The site on this target, a DUF1465 family protein from a Rhodospirillaceae bacterium, poses a problem of mixed chemistry. Its helices present a nonpolar stretch of leucine, methionine and valine, interspersed with small hydroxyl-bearing residues and bordered by arginines and lysines. A partner has to cover the greasy surface while accommodating the charges beside it. All structures and changes in binding described here are computational predictions, unconfirmed by measurement.

Target sequence: MRETNSFPFIDKTYHDTMDLLTEARTFAAFQRTSANDNGDSFEKFFITSETSRLVSHLTNVMTWVLWHKAANSGEVSVSKAQKMGKKHLDPEIFSERQTDHDIDLPRILESLMGRADLLHARVSRLSKMVH

The starting design is a 94-residue minibinder that lays its third helix along the site.

Starting sequence: NKLDKAFDKADDEFEKALKEIRKAIKKYRKKDGKLGPSEIKALKNLALEFFVSKYIKVVKELEKKLGSSSSTLEIAKVDFKIFKKIFKKIIKKK

Co-folded model of the target and the binder:
Amino acid sequence: MRETNSFPFIDKTYHDTMDLLTEARTFAAFQRTSANDNGDSFEKFFITSETSRLVSHLTNVMTWVLWHKAANSGEVSVSKAQKMGKKHLDPEIFSERQTDHDIDLPRILESLMGRADLLHARVSRLSKMVH
Amino acid sequence: NKLDKAFDKADDEFEKALKEIRKAIKKYRKKDGKLGPSEIKALKNLALEFFVSKYIKVVKELEKKLGSSSSTLEIAKVDFKIFKKIFKKIIKKK
């Protein structure tokens, strides 16, 4: 008999993360077609770098989700899923986001970054409740 | 099994993404064969777009197969490492 600790929000978190990834892809496509702007080149590289960091954060959240979906399906123990997933929620990974520059980010990117932060906070709370 | 094939497909998607990025590099090169800052930015966003498209496909296939096979060993292959490899290839080409 396997021990299962089913998070009631794992499936919701999967879909929310997938939606954010899809929106991030759309934003990257928009940024690609906007290559002819006369704006500050540092500002343009900063926006692209922040988009890349957003995607990286979302893939870490998704990896945590997949470990726990595997536990819910009985593929692995809840203990293993917690061990393997926990490192992808490490505050050090998410603290690498640099927001101390006074650069106006596109409104869409700011919305995505804020939603990803809220998602990470929610997942971090869920992860702690497994104990 | 089907899940192992999905992870092998992720490696194939990486190689396909590299080919598409090389095509875009040839398209974006200036007359003197060099890439300007705007072209480099466009290529980085294209690489990001390709990565997310392929990542989504792989994750959806993995999610469908959870509980039917030994899938936990392969979850790490859908992480950020694929993106970093694509990103490094673009940087080397400038």
């Amino acid at each position: 008999m396997r021990e299962t600790n089913s998070f009631p929000f794992i499936d919701k978190t999967y879909h929310d993360t997938m939606d954010l990834l899809t929106e991030a892809r759309t934003f990257a496509a928009f940024q690609r077609t906007s290559a002819n702007d006369n704006g500050d080149s540092f500002e343009k590289f900063f926006i692209t770098s922040e988009t890349s960091r957003l995607v990286s954060h979302l893939t870490n959240v998704m990896t945590w989700v997949l470990w726990h979906k595997a536990a819910n399906s009985g593929e692995v123990s809840v203990s293993k899923a917690q061990k393997m997933g926990k490192k992808h929620l490490d505050p050090e990974i998410f603290s690498e986001r640099q927001t101390d520059h006074d650069i106006d980010l596109p409104r869409i990117l700011e919305s995505l970054m804020g939603r990803a932060d809220l998602l990470h906070a929610r997942v971090s709370r869920l992860s702690k409740m497994v104990h | 099994n089907k899940l192992d094939k999905a992870f092998d497909k992720a490696d194939d998607e990486f190689e396909k993404a590299l080919k598409e990025i090389r095509k875009a590099i040839k398209k974006y090169r200036k007359k003197d064969g060099k890439l300007g800052p705007s072209e480099i930015k466009a290529l980085k966003n294209l690489a990001l777009e390709f990565f997310v498209s392929k990542y989504i496909k792989v994750v959806k296939e993995l999610e469908k197969k959870l509980g039917s096979s030994s899938s936990t060993l392969e979850i790490a292959k859908v992480d950020f490492k694929i993106f970093k490899k694509i990103f490094k290839k673009i940087i080397k080409k400038k």

Every mutation is in the binder, and each round is made from and compared with the running best, initially this starting design.

## Round 1: L48M and L66N

According to the structural model, L48M with L66N decreases binding. Methionine keeps the leucine's contacts with the target's T51 and S52. In the binder's loop, however, L66 rests against the target's K69 and A70, whereas asparagine only grazes S73, and the neighboring binder G67 loses its backbone hydrogen bond to the target's E75. Loss of a nonpolar anchor in the loop is the likelier cause. Neither mutation is kept.

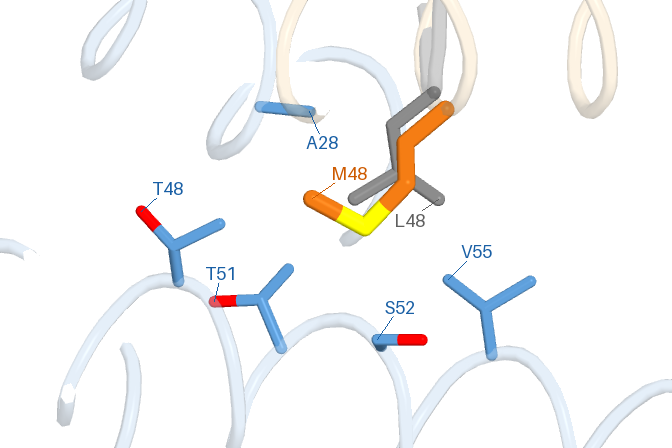
L48M beside target T48, T51, S52 and V55, with the old side chain gray, the new one orange and target residues blue. The close-ups each come from a single predicted structure, whose polar contacts are dashed; some don't hold up in repeat predictions, and the text doesn't count them.

## Round 2: E49D and L66A

As far as predicted binding goes, E49D with L66A is severely detrimental, and the pair is dropped. The complex cannot be modelled with confidence, so only the old contacts offer clues. The binder's E49 forms a salt bridge with the target's R32, which aspartate, one methylene shorter, may struggle to reach. Alanine also removes most of the loop leucine's nonpolar surface.

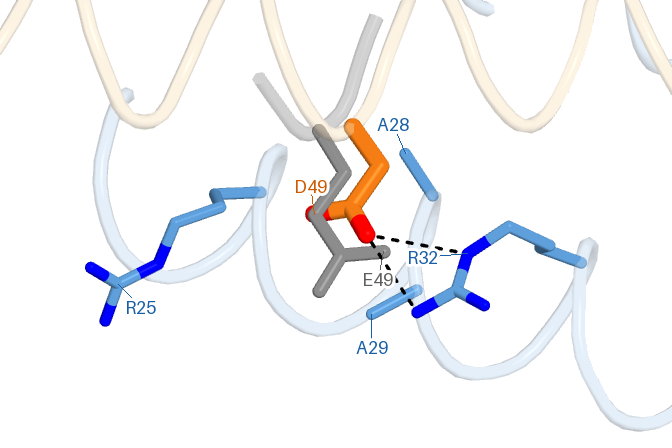
E49D with target R25, A28, A29 and R32.

## Round 3: L48W and S53W

The pair L48W and S53W greatly weakens predicted affinity and is set aside. No reliable binding arrangement emerges. The binder's L48 lies against the target's T51 and S52, while its S53 just brushes the target's R25. Two rigid indole rings on the third helix may be too bulky to let it settle.

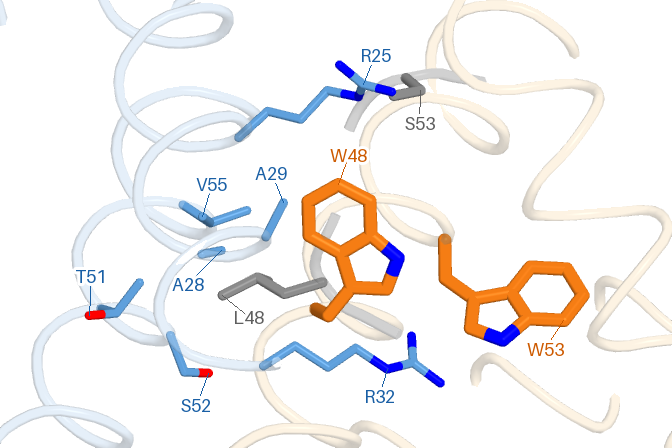
L48W and S53W among target R25, A28, R32, T51 and S52.

## Round 4: F51G, Y55F, L66N and F80L

In the model, F51G, Y55F, L66N and F80L together sharply decrease binding. None is kept, and the variant's placement is uncertain. Glycine removes a ring from the target's V55 and T59 and tends to destabilize helices. Phenylalanine lacks the hydroxyl with which the binder's Y55 presumably bonds to the backbone of target T59. The loop leucine goes too, as does the ring against target S56, so blame cannot be apportioned.

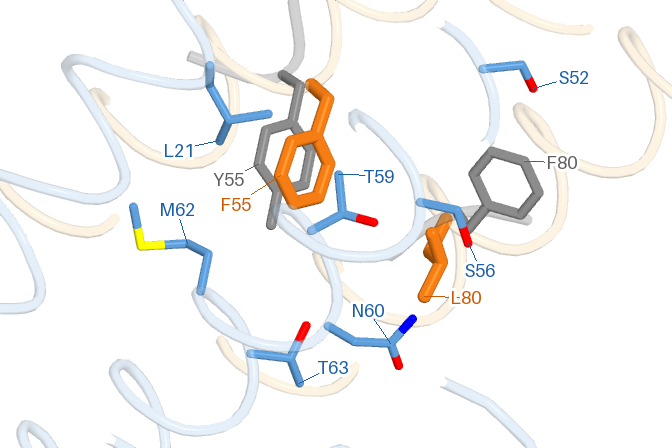
Y55F and F80L with target L21, S56, T59 and M62.

## Round 5: F51L and S69H

For predicted binding, F51L with S69H is roughly neutral, and the running best stands. Leucine does not maintain the phenylalanine's contacts with the target's V55 and T59, while histidine, like serine, only skims the target's E75. The ring at binder position 51 therefore seems less essential than its central location suggests.

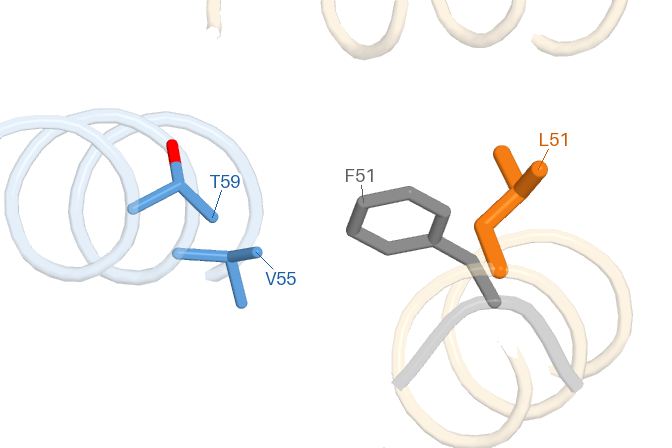
F51L with target V55 and T59.

## Round 6: L66K and T72F

Combining L66K and T72F weakens predicted affinity, so both are discarded. Lysine fails to hold the leucine's place against the target's K69 and A70, perhaps because it brings like charges together. Phenylalanine meets the target's L66 and K69, where threonine met W67 and V76, and the binder's I75 also leaves target W67. This end of the interface appears to shift unfavorably.

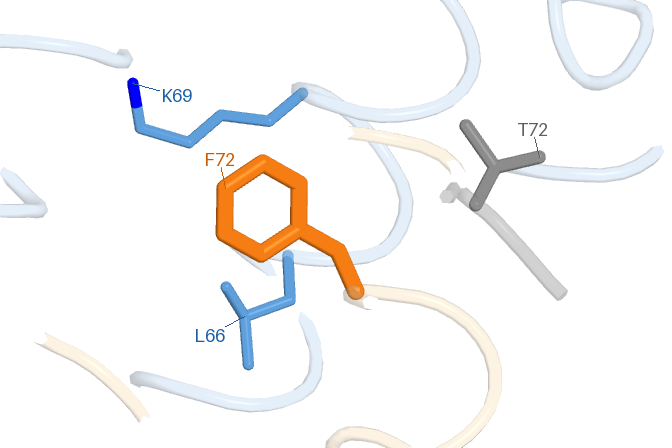
T72F with target L66 and K69, the old binder laid onto the new pose.

## Round 7: S69L and F80L

The model has S69L with F80L decreasing binding greatly, and neither is retained. It finds no trustworthy pose. The binder's S69 has only a glancing contact with the target's E75, a poor partner for leucine, while the binder's F80 covers target S56. F80L also featured in round 4, which casts suspicion on losing this ring without isolating its effect.

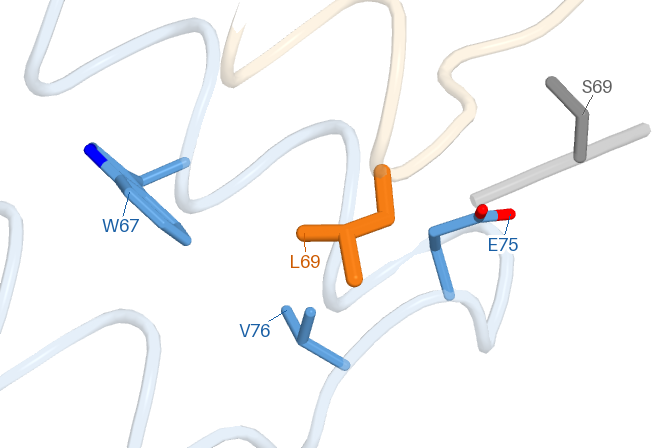
S69L near target W67, E75 and V76, the variant laid onto the earlier design's pose.

## Round 8: F51Y and E63R

Where predicted binding is concerned, F51Y with E63R is highly detrimental and goes no further. The docking becomes uncertain. The binder's E63 lies against the target's Y14 and pairs with its K69, an attraction that arginine would turn into repulsion. Tyrosine may add a cost by bringing a hydroxyl toward the target's V55.

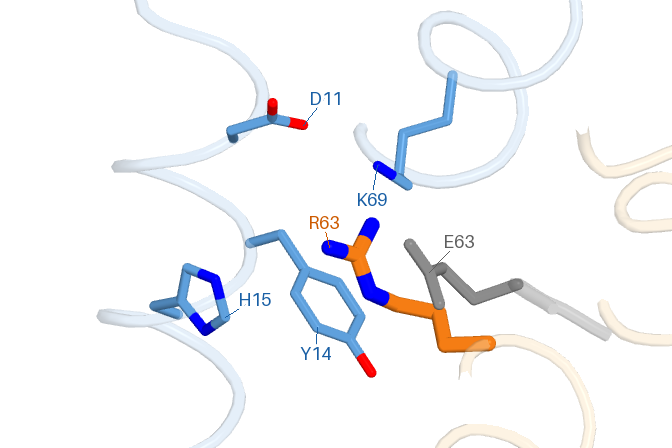
E63R with target D11, Y14, H15 and K69.

## Round 9: S38K, K41S, N45L and L73K

Together, S38K, K41S, N45L and L73K improve predicted affinity and give a new running best. The binder's N45 touched the target's Q31 and R32 and hydrogen-bonded to T48. Leucine gives up that bond but touches all of them, plus A28 and T51, plausibly because even these polar residues offer carbon surface to bury.

Lysine 38 trades a hydrogen bond to the backbone of target A35 for contact with target S41. Serine 41 still touches target K44 but removes a positive charge beside it, and position 73 stays clear of the target. The binder's S53 also gains a hydrogen bond to target R25. The credit belongs to the set.

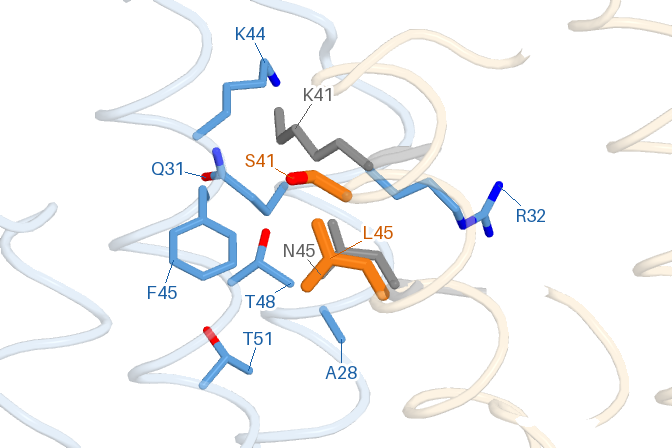
N45L and K41S with target A28, Q31, R32, K44, T48 and T51.

## Round 10: K38P, V59L, E63A and S68R

According to the model, K38P, V59L, E63A and S68R strongly decrease binding, and none is adopted. Leucine keeps the valine's contacts with the target's M18, M62 and L66. Proline scarcely reaches target S41, which lysine touched, and arginine, like serine, only brushes target E75. Alanine removes a like charge near target D11 but forfeits the salt bridge to target K69. That lost pairing is a plausible cost, consistent with round 8.

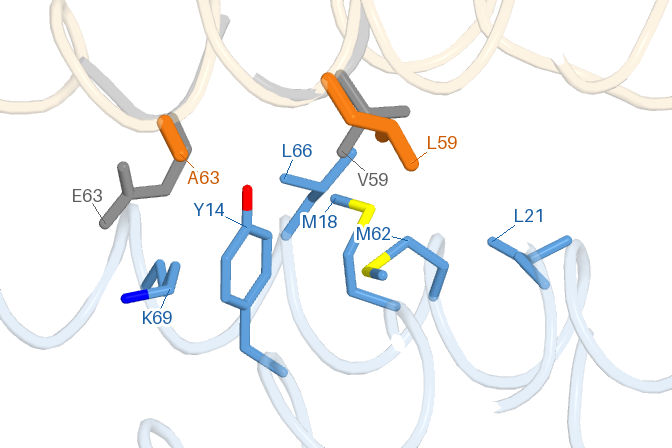
V59L and E63A with target Y14, M18, M62, L66 and K69.

## Round 11: L48V, V52S, L66A and S71I

In terms of predicted binding, L48V, V52S, L66A and S71I are jointly detrimental and are left behind. Valine 48 no longer reaches the target's T51. Serine 52 keeps the target's R25 but leaves its L21 and V55, while alanine 66 loses the loop leucine's contacts. Isoleucine 71 gives up the serine's hydrogen bonds to target E75. Thinner nonpolar packing probably accounts for much of the decline.

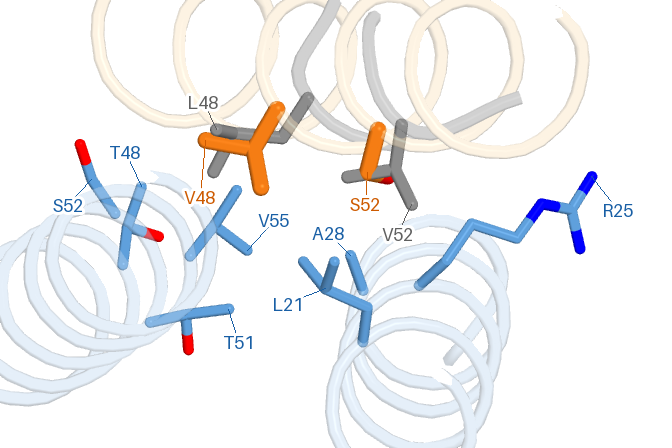
L48V and V52S with target L21, R25, T51, S52 and V55.

## Round 12: L3V and S71A

The pair L3V and S71A improves predicted affinity and joins the running best. The contacts do not explain why: position 3 is away from the interface, and hydrogen bonds from binder residues 67, 71 and 72 to the target's E75 all disappear. Such bonds compete with water and may be worth little here, while alanine may stabilize the binder's fourth helix.

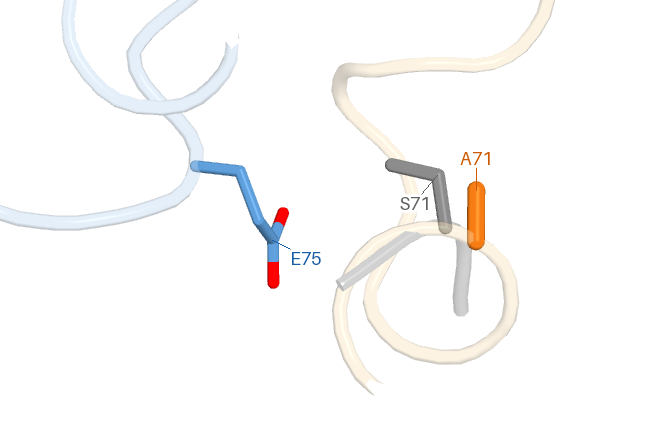
S71A with target E75.

## Round 13: D4E and L48I

The structural model indicates that D4E with L48I decreases binding, so the running best is unchanged. Position 4 has no lasting contact with the target. Isoleucine retains the target's T51 and S52 but exchanges V55 for A28, and the binder's F51 slips off target T59. Branching nearer the backbone may disturb the fit, a cost that restored backbone bonds to target E75 do not appear to offset.

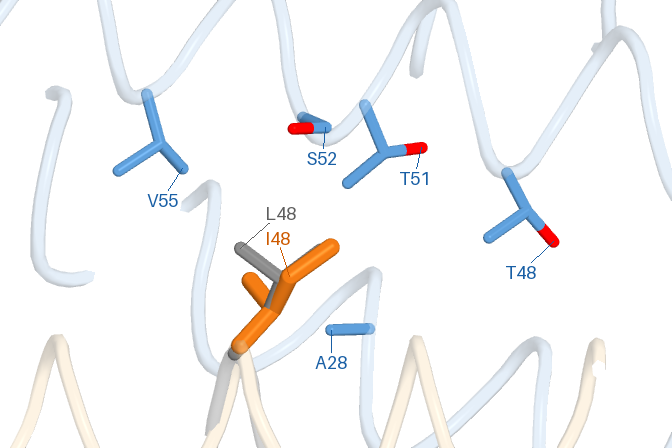
L48I with target A28, T51, S52 and V55.

## Round 14: Y55H and E63L

For binding as modelled, Y55H with E63L is very detrimental, and both are rejected. No dependable complex is obtained. Histidine is smaller and more polar than the tyrosine that spans the target's L21, T59 and M62. Leucine cannot form a salt bridge with target K69, a shortcoming it shares with the arginine and alanine tried at position 63.

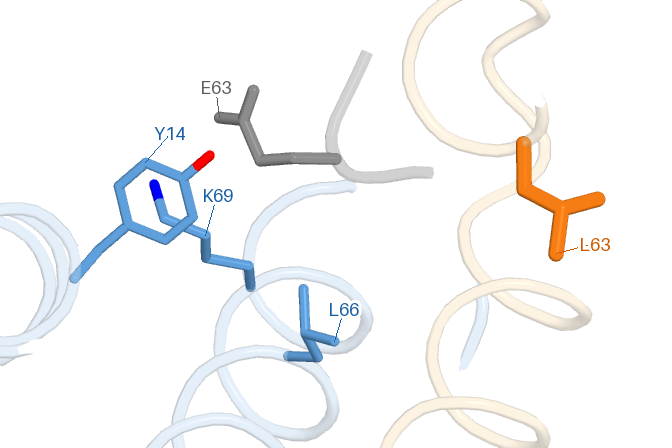
E63L with target Y14, L66 and K69, the variant laid onto the earlier design's pose.

## Round 15: D4E and A42E

Pairing D4E with A42E improves predicted affinity, and the running best takes both. Alanine 42 only grazes the target's R32, while glutamate comes near both R32 and K44. No salt bridge forms, but a negative charge should suit this basic border. The binder's S41 also gains contact with target K44. Since D4E is remote and also appeared in round 13, A42E is the likelier contributor.

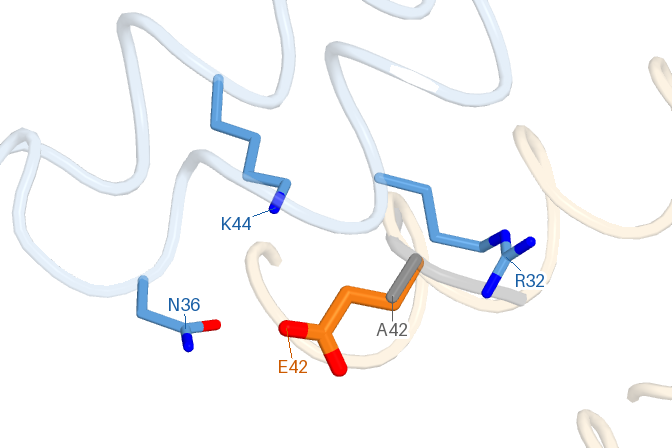
A42E with target R32, N36 and K44.

## Round 16: K2R and F7L

By the model's estimate, K2R with F7L greatly decreases binding, and neither is carried forward. Both sit in the binder's first helix, off the interface. The binder's P37 loses contact with target F45, but other contacts are gained, so the interface offers little explanation. The smaller leucine may weaken the binder's own core.

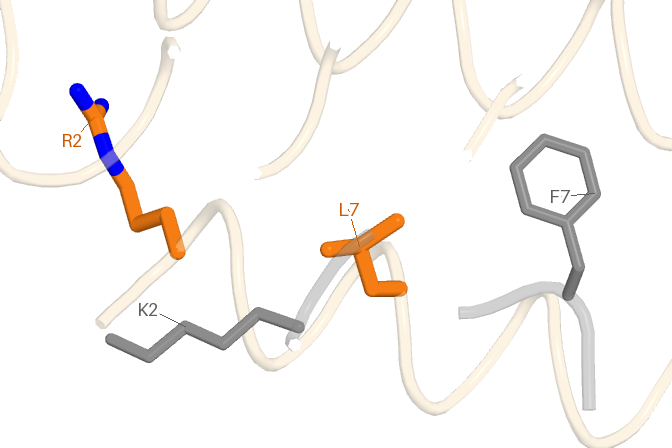
K2R and F7L, with the old binder laid onto the new pose and no target residue close enough to draw.

## Round 17: N1S and S53D

As far as predicted binding goes, N1S with S53D is about neutral and is not taken up. Position 1 stays away from the target. Aspartate replaces the serine's hydrogen bond to the target's R25 with a salt bridge, and the binder's E49 pairs with that arginine too. The cost of stripping water from the charges may cancel the added attraction.

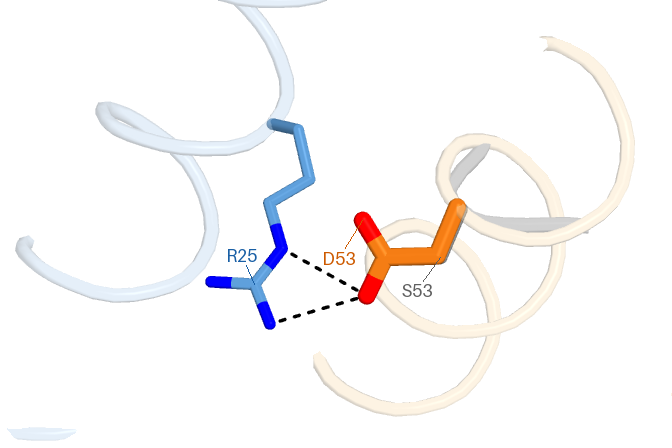
S53D with target R25.

## Round 18: S41M and E42I

Introducing S41M and E42I weakens predicted affinity, and neither is kept. Methionine adds the target's A35 and F45 to the serine's contacts with K44 and T48, and isoleucine settles against target R32 and A35. The broader contact apparently does not repay the loss of a negative charge near the basic border, a reading that agrees with round 15.

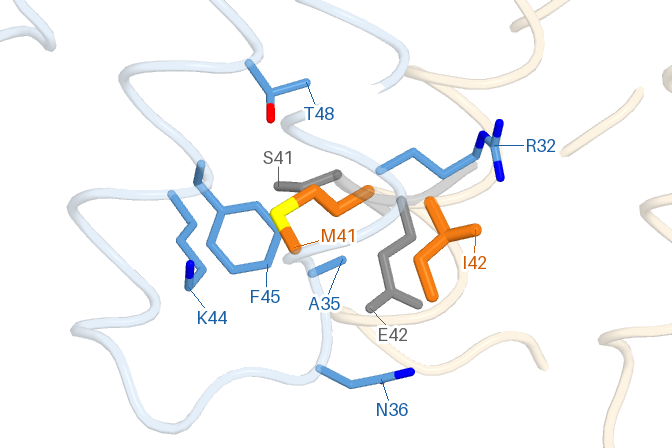
S41M and E42I with target R32, A35, K44, F45 and T48.

## What the target asks of a binder

The overall best is the design from round 15, carrying L3V, D4E, S38K, K41S, A42E, N45L, S71A and L73K. It is predicted to bind far better than the start, with a confidently modelled interface.

Final sequence: NKVEKAFDKADDEFEKALKEIRKAIKKYRKKDGKLGPKEISELKLLALEFFVSKYIKVVKELEKKLGSSSATKEIAKVDFKIFKKIFKKIIKKK

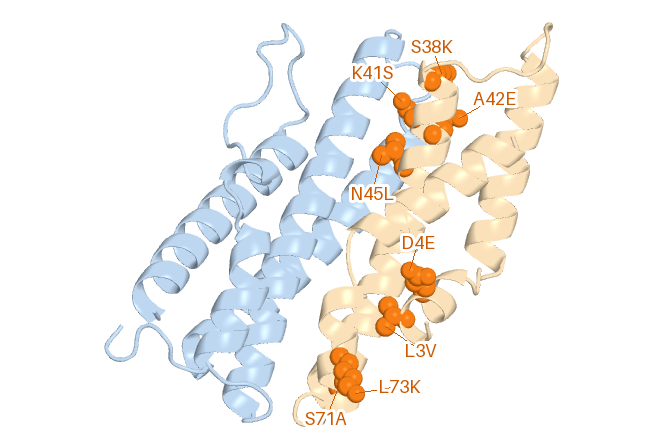
The whole final complex, with the target pale blue, the binder pale orange and side chains that differ from the start as orange spheres.

The predictions favor a nonpolar face on the binder's third helix. L45 covers the target's A28, Q31, R32 and T48, and L48 fits against T51, S52 and V55. The binder's V52, Y55, I56 and V59 follow the target's greasy stretch around M18, L21 and M62, with the tyrosine adding a hydrogen bond. Beyond that helix, the models favor keeping the binder's loop leucine at 66 and phenylalanine at 80.

At the borders they favor glutamates: binder E49 for target R32, E63 for target K69, and E42 near target R32 and K44. Binder positions 51 and 53 allow some latitude, and hydrogen bonds to target E75 appear dispensable.

Because mutations came in groups, the cautions are inferences. The predictions argue against removing those acids, reshaping the binder's L48, shrinking its L66 or making it polar, crowding the helix with tryptophans, and assuming that positions off the interface are free to change.